The target was Sex-regulated protein janus-B from Ixodes: MSAASFESIPTVKLDNGRFKYILIKVHDKNDDSRTKLIVRGSAGAAYHSDIFDSESAKIEAIQGLELECLGGGRIIHNPDRKEIKVFGYSQGYGQADHSKTVEILKNFYPNYDSITFSNEGY

The starting antibody Fv, numbered sequentially along each chain, was: VH: DVQLVESGGGLVQPGGSRKLSCAASGFTFSDYNMHWVRQAPEKGLEWVAYINKDRGSTYYADTVKGRFTISRDNPKNTLFLQMTSLRSEDTAMYYCARLSEYEHTDSYGLDVWGAGTTVTVSS VL: DIQLTQSPASLAVSLGQRVTISCRASESVTDMDDSYLQWYQQKPGQPPKLLIYANTNLHSGVPARFSGSGSGTDFSLNIHPVEEDDIAMYFCQQTDELPQTFGGGTKLEIK

Co-folded model of the target and the binder:
Amino acid sequence: MSAASFESIPTVKLDNGRFKYILIKVHDKNDDSRTKLIVRGSAGAAYHSDIFDSESAKIEAIQGLELECLGGGRIIHNPDRKEIKVFGYSQGYGQADHSKTVEILKNFYPNYDSITFSNEGY
Amino acid sequence: DVQLVESGGGLVQPGGSRKLSCAASGFTFSDYNMHWVRQAPEKGLEWVAYINKDRGSTYYADTVKGRFTISRDNPKNTLFLQMTSLRSEDTAMYYCARLSEYEHTDSYGLDVWGAGTTVTVSS
Amino acid sequence: DIQLTQSPASLAVSLGQRVTISCRASESVTDMDDSYLQWYQQKPGQPPKLLIYANTNLHSGVPARFSGSGSGTDFSLNIHPVEEDDIAMYFCQQTDELPQTFGGGTKLEIK
């Protein structure tokens, strides 16, 4: 696998509205220094596992890459107000480190007015 | 022969500390999220805390946050609840419980419970 | 926090009758078609026992005379026909949001 394939994996994919999300670690089994965190949220996913299974099917088709779910939650994404709220948990995967998710989202959406998290439910 | 056994309860003065243990047997402990739930005398159930399968994710009820610490020792098949700054309202039977996962849902139940251990906070 | 209100607080029925126990959530606990609501039975002197997960799914070994229904904020546990073994407290639980919460319980007696 090439470095370009790993580098081209999008760091953030989110829908608009309220939806489930997971935080995923992608790592190259052949190079311990090649890891990255990606954020995935889908309004069409009924379960957190739907998101992980879909991403695994796409990304693990690239030889040498492996995914690990680092937990989940929910996101409210209001692009009209330039706001994102990160909260909640997954019973199966656990609560993601929402502070890491917010850090990633602030870099991806540098012009947003508010990107926040709560380790509580809303 | 799936079993959870709590220990470490007893009488404690207000402000005191106590560490509860829960010994698991009959299943692969490291594969399961684990919970503590308590029940005050003649009252309902109150969720206290849970720890996911990895050691980095712990979650607490507001009533115990900052005072209680859930932890696990997977090699020893043991769940813990470290309690500090105990108050009279912490008097309860404390249960450890296992979360069972099911296909086609994100909604799971606590399918294995221990018999509980009683903590009594009294001056 | 999501509050769960159970009703009635207690009831006594004759063997063979139908019992309906209500659990009302202060906020919806249904996401798409998945309801984050469980039912537990607790007999005197025993720990709780899982009856139903995800509102409608019987846990292994639970008799088919137990069933769950509802969605959103309004849920019910149905027992039909009631048997002597059903003398217990019954609790609903939501797991949609942290903190997880339980209903206040419903005591079932046989008259």

All structures here were computer models, and the binding outcomes were predicted from them rather than measured.

## Step 1: VH 50 and VL 34

According to the prediction, the variant with VH Tyr50Arg and VL Asp34Ser bound far worse than the starting design. Tyr50 had rested against target Tyr89 and hydrogen-bonded to the Ser90 backbone, while Asp34 lay against target Tyr47. The variant had no reliable pose, but trading an aromatic ring for a flexible, charged chain may have been costly.

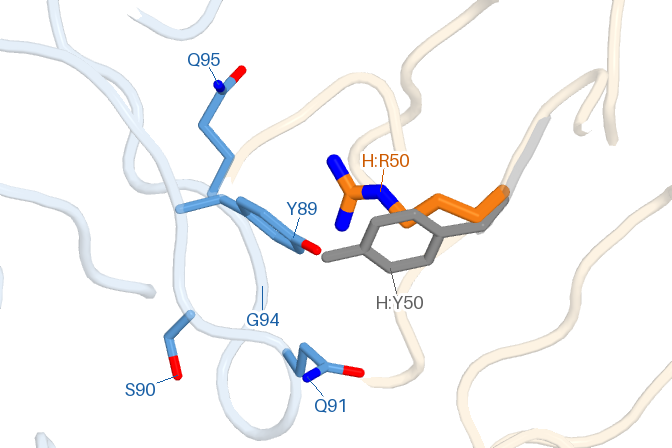
VH Tyr50Arg overlaid on the earlier pose near target Tyr89, Ser90 and Gln91, with the old side chain gray, the new one orange and target residues blue. Only one of the repeated predictions is pictured each time, with dashes for its possible hydrogen bonds; the text goes by what most predictions agree on, which may be fewer bonds.

## Step 2: VH 99, VL 31 and VL 96

The swaps VH Leu99Ile, VL Asp31Glu and VL Asp96Arg sharply reduced predicted affinity. Leu99 had touched target Gln91, and both aspartates had formed salt bridges with target Arg74. No dependable complex emerged. Placing one arginine against another was a plausible cause, though it was not tested alone.

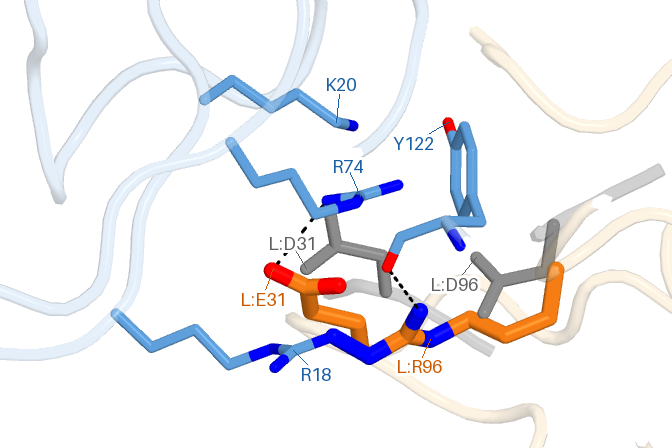
VL Asp31Glu and Asp96Arg with target Arg18, Lys20, Arg74 and Tyr122.

## Step 3: VH 57, VH 108 and VL 31

With VH Ser57Met, VH Tyr108Phe and VL Asp31Gln, the binder was expected to bind much less tightly. Ser57 had no steady contact, and Tyr108 had leaned on target Gln91. Glutamine could not replace the charge that Asp31 offered target Arg74, but the uncertain pose left the cause open.

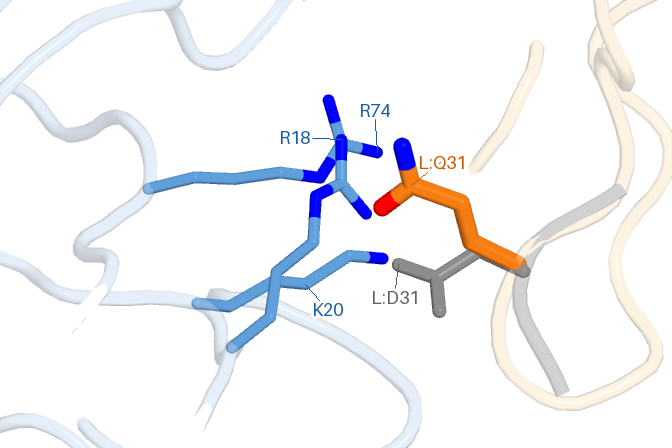
VL Asp31Gln overlaid on the earlier pose beside target Arg18, Lys20 and Arg74.

## Step 4: VH 54 and VH 59

The form carrying VH Asp54Ile and Tyr59Met gripped the target more tightly in the model and became the parent sequence. Position 54 made no steady contact before or after. In CDR-H2, Tyr59 had covered target Gly94 and Gln95 and hydrogen-bonded to the Gln95 backbone. Met59 gave up that bond and nestled against Tyr89 and Gln95, while VH Tyr50 picked up Gly94. A flexible, nonpolar chain may have fitted this loop better.

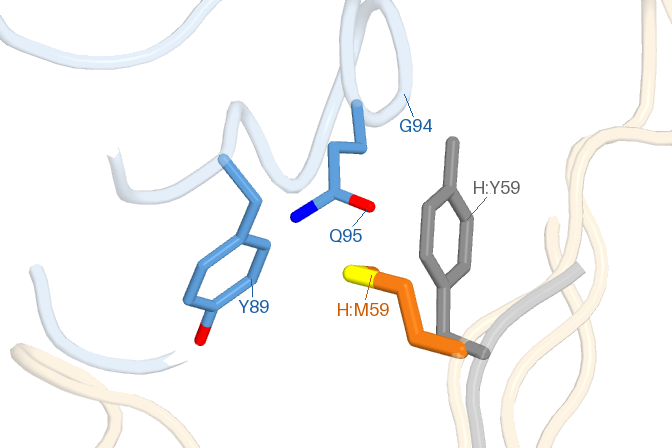
VH Tyr59Met with target Tyr89, Gly94 and Gln95.

## Step 5: VH 57, VH 103 and VL 33

The variant with VH Ser57Asn, VH Glu103Arg and VL Asp33Gly was predicted to bind better, and all three swaps were carried forward. Ser57 had only grazed target Gly94 and Gln95. Asn57 sat against Gly94 and hydrogen-bonded to the backbones of Leu70 and Tyr93, so its longer amide side chain was a likely contributor. Arg103 merely brushed target Ser49, and position 33 remained without a steady partner.

Elsewhere, VL Met32 shifted from target Ala45 toward Arg18 and Phe19, and VH Lys65 lost a salt bridge to target Glu120.

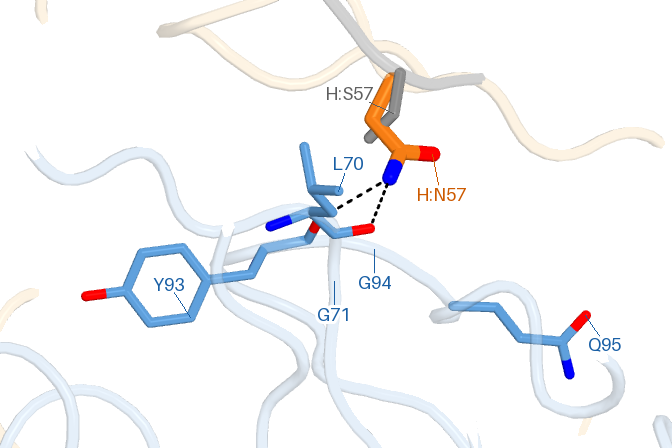
VH Ser57Asn near target Leu70, Tyr93 and Gly94, with the old binder overlaid on the new pose.

## Step 6: VH 59 and VL 98

Together, VH Met59Lys and VL Leu98Ser greatly lowered predicted affinity. Both original side chains had pressed against target Tyr89. The variant could not be placed with confidence, perhaps because that ring's greasy neighbors had become a charged chain and a small polar one.

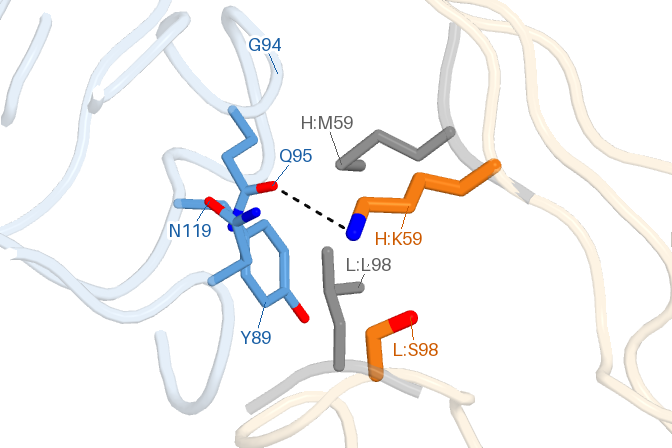
VH Met59Lys and VL Leu98Ser with target Tyr89, Gly94, Gln95 and Asn119.

## Step 7: VH 102 and VH 105

With VH Tyr102Phe and Thr105Ile, binding was expected to be weaker. In CDR-H3, Phe102 reached target Ser49, Gly92 and Tyr93, where tyrosine had made no steady contact, and Ile105 firmed up a faint touch on Tyr47. However, VH Tyr50 lost its hydrogen bonds to the target backbone at Gln91 and Gly94, as did VH Asn57 at Leu70. The added packing apparently did not make up for them.

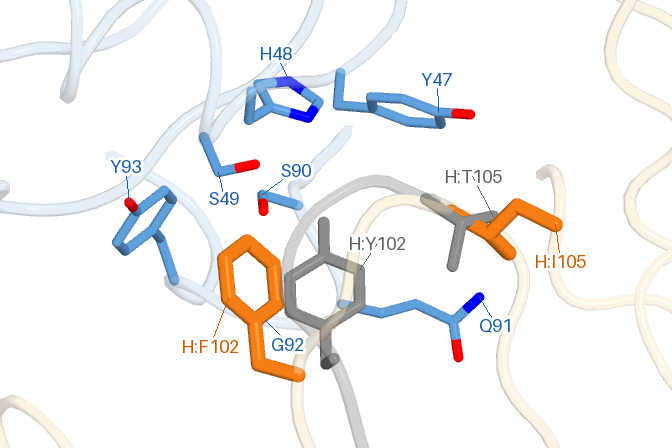
VH Tyr102Phe and Thr105Ile with target Tyr47, Ser49, Gly92 and Tyr93.

## Step 8: VL 31 and VL 97

The VL Asp31Lys and Glu97Ile form had a far looser predicted grip. In the parent sequence, Asp31 paired with target Arg18 and Arg74, and Glu97 lay against Gly121. No convincing pose was found, and a lysine facing those arginines would probably have been repelled.

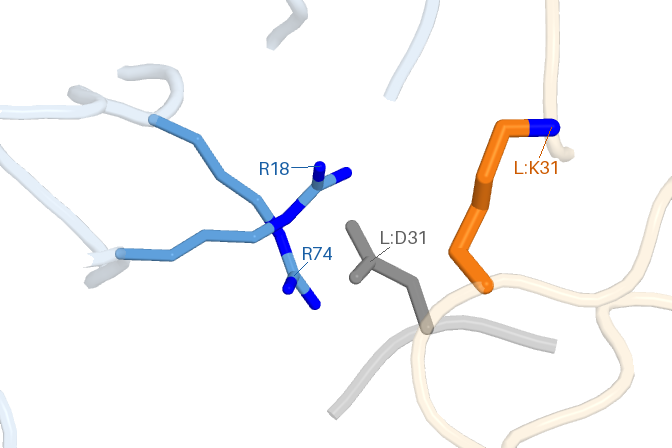
VL Asp31Lys with target Arg18 and Arg74.

## Step 9: VH 52 and VL 34

According to the prediction, the VH Asn52Val and VL Asp34Tyr variant bound about as well as the parent sequence, which stayed in place. Val52 replaced a hydrogen bond to the target Tyr93 backbone with packing against that residue. Tyr34 gave up a salt bridge to target Lys20 and only skimmed Tyr47. VH Tyr50 also shifted from target Gly94 toward Tyr89 and Ser90, so gains and losses may have canceled.

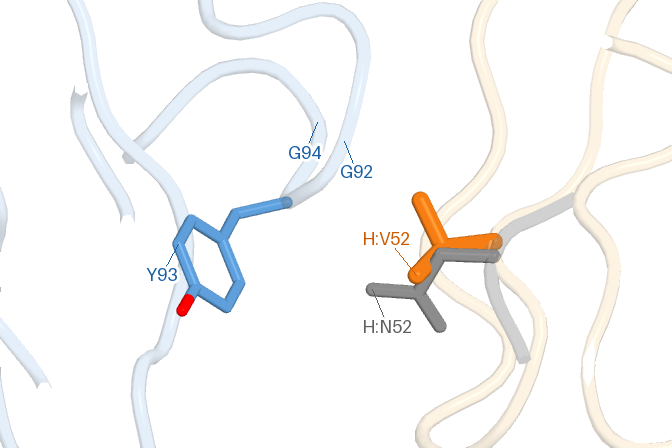
VH Asn52Val with target Gly92, Tyr93 and Gly94.

## Step 10: VH 105, VL 97 and VL 100

The combination of VH Thr105Asp, VL Glu97Tyr and VL Gln100Tyr cut predicted affinity steeply. Thr105 had grazed target Tyr47, Glu97 had touched Gly121, and Gln100 had hydrogen-bonded to Tyr89. The new rings may have crowded CDR-L3, or Asp105 may have clashed in charge with target Asp50 and Asp53. Without a trustworthy pose, both remained guesses.

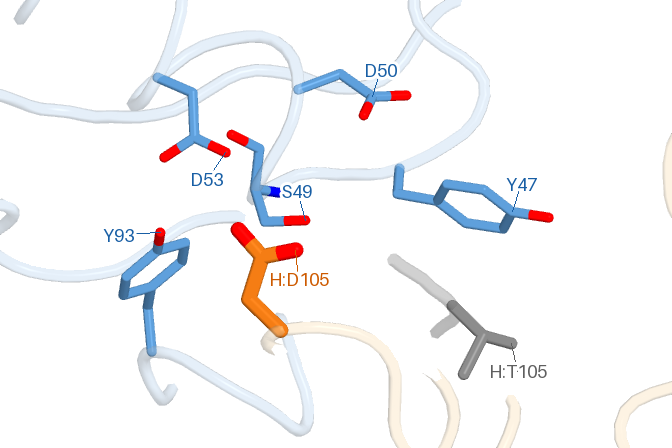
VH Thr105Asp overlaid on the earlier pose near target Tyr47, Ser49, Asp50 and Asp53.

## Step 11: VH 105, VL 96 and VL 98

With VH Thr105Lys, VL Asp96Gly and VL Leu98Gln, much weaker binding was expected. Thr105 had been marginal, but Asp96 had held target Arg74 through a salt bridge and a backbone hydrogen bond, and Leu98 had rested on Tyr89. Losing both the charge and the nonpolar surface could explain why the model found no secure arrangement.

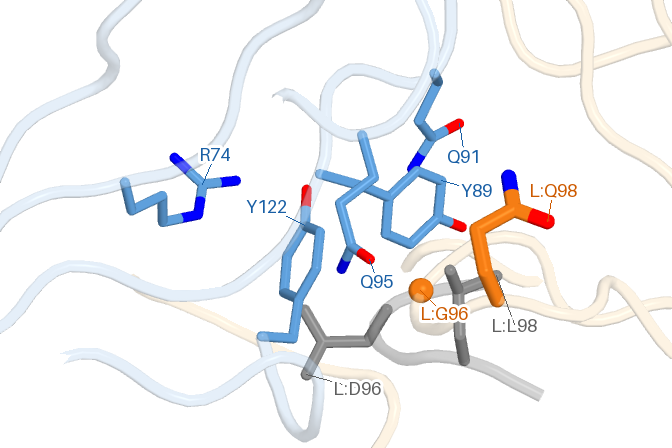
VL Asp96Gly and Leu98Gln with target Arg74, Tyr89 and Gln91.

## Step 12: VH 99, VH 108 and VL 31

The form with VH Leu99Tyr, VH Tyr108Ser and VL Asp31His held the target far less tightly in the prediction. Leu99 and, faintly, Tyr108 had touched target Gln91, while Asp31 had bridged Arg18 and Arg74. The pose was unresolved. Both the altered shape around Gln91 and the missing negative charge were suspects.

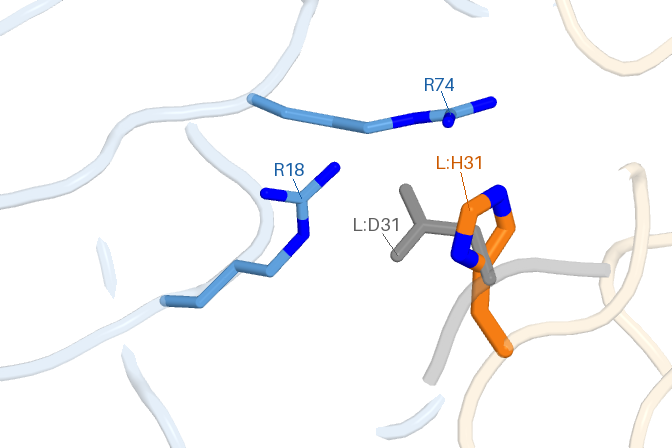
VL Asp31His overlaid on the earlier pose beside target Arg18 and Arg74.

## Step 13: VH 99, VH 107 and VL 96

The variant with VH Leu99Val, VH Ser107Thr and VL Asp96Ser was predicted to bind far worse. Leu99 and Ser107 had flanked target Gln91, the serine only lightly. The model gave no reliable placement, but valine had less reach than leucine, and Ser96 could not form the salt bridge to target Arg74.

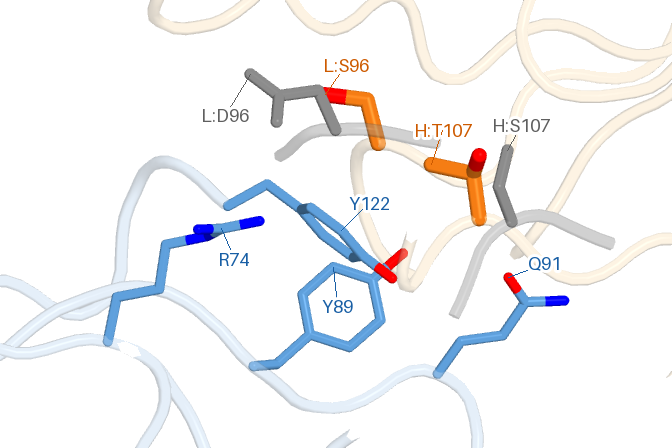
VL Asp96Ser and VH Ser107Thr with target Arg74, Tyr89 and Gln91.

## Step 14: VH 59 and VH 101

The swaps VH Met59Tyr and Glu101Trp strongly reduced predicted affinity. Tyr59 regained its original contacts with target Gly94 and Gln95 but lacked methionine's contact with Tyr89. Trp101 reached target Ser49, where glutamate had no steady partner. Meanwhile, VH Tyr50 lost its hold on Gly94 and its hydrogen bond to the Gln91 backbone. This echoed step 4 in favoring methionine, although neither step isolated it.

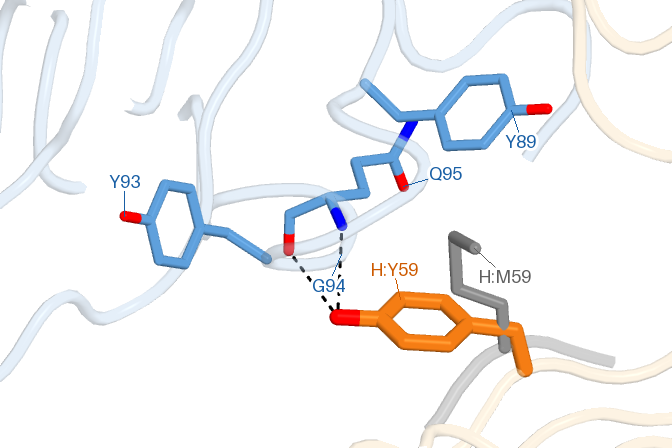
VH Met59Tyr with target Tyr89, Tyr93, Gly94 and Gln95.

## Step 15: VH 104, VH 107 and VL 96

With VH His104Tyr, VH Ser107Ile and VL Asp96Glu, the binder was expected to bind less tightly. Tyr104 kept the backbone hydrogen bond to target Tyr47, Ile107 still only brushed Gln91, and Glu96 preserved the salt bridge and backbone bond to Arg74. The contacts did not explain the decline.

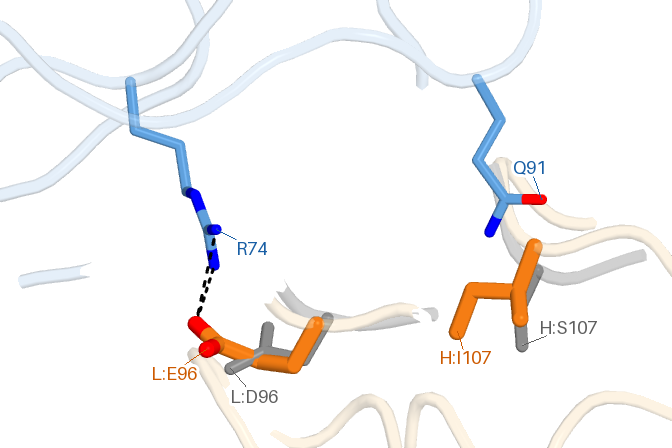
VL Asp96Glu and VH Ser107Ile with target Arg74 and Gln91.

## Step 16: VH 55, VH 108 and VL 97

The form with VH Arg55Asn, VH Tyr108Thr and VL Glu97Leu had a tighter predicted grip and became the parent sequence. Arg55 had lacked a steady contact, whereas Asn55 hydrogen-bonded to the backbones of target Cys69 and Tyr93. Thr108 replaced a faint touch on Gln91 with a hydrogen bond from its own backbone. Leu97 kept the contact with target Gly121 and added Phe87, a natural partner for a nonpolar chain. VH Asn52 also gained a bond to the target Gly92 backbone. Any of the swaps could have contributed.

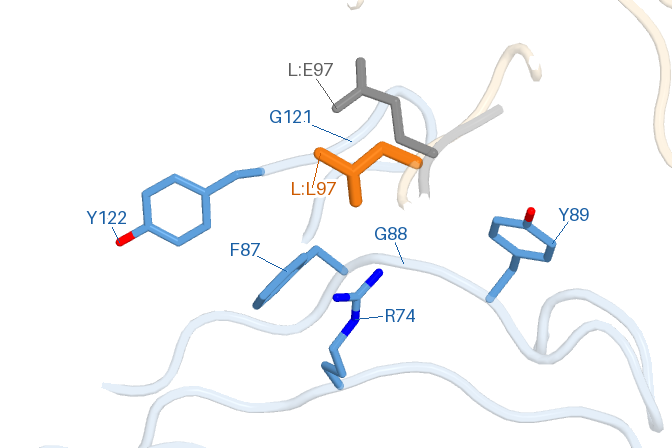
VL Glu97Leu with target Phe87, Tyr89 and Gly121.

## What the target wanted

The best design came from step 16 and was predicted to bind far better than the start: VH: DVQLVESGGGLVQPGGSRKLSCAASGFTFSDYNMHWVRQAPEKGLEWVAYINKINGNTMYADTVKGRFTISRDNPKNTLFLQMTSLRSEDTAMYYCARLSEYRHTDSTGLDVWGAGTTVTVSS VL: DIQLTQSPASLAVSLGQRVTISCRASESVTDMGDSYLQWYQQKPGQPPKLLIYANTNLHSGVPARFSGSGSGTDFSLNIHPVEEDDIAMYFCQQTDLLPQTFGGGTKLEIK

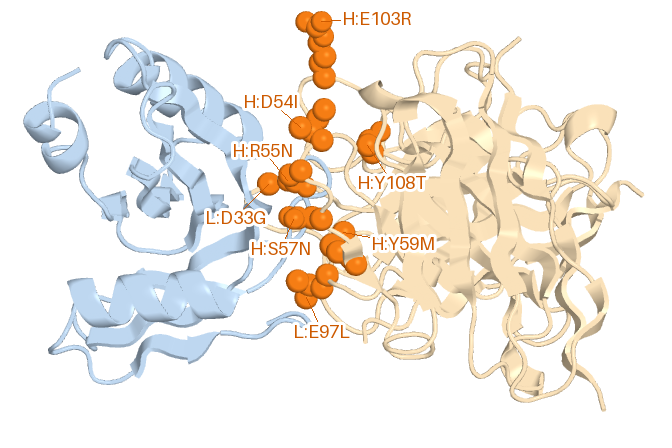
The final complex, with the target pale blue, the binder pale orange and side chains that differ from the start as orange spheres.

The predictions favored small amides facing the target's exposed backbone. VH Asn33, Asn52, Asn55 and Asn57, along with Tyr50, hydrogen-bonded to the Gln91–Gln95 loop and neighboring Cys69 and Leu70. Target Gln91 was also held by VH Leu99, VH Thr108 and VL Thr95.

Target Phe87 and Tyr89 suited nonpolar, nonaromatic partners, namely VH Met59, VL Leu97 and VL Leu98, with VL Gln100 supplying a hydrogen bond. The basic patch suited aspartates: VL Asp31 and Asp96 at target Arg74, with Asp31 also reaching Arg18. VH Asp106, which was never varied, paired with target Lys20 and engaged Tyr47 and His48. VL Asp34 met Lys20 too, but appeared more dispensable.

The predictions argued against losing or reversing the negative charge at VL 31 and 96, replacing VH Leu99, making VH 59 or VL 98 polar, and adding CDR-H3 bulk at the expense of CDR-H2 hydrogen bonds. Because every step combined swaps, these preferences remained inferences.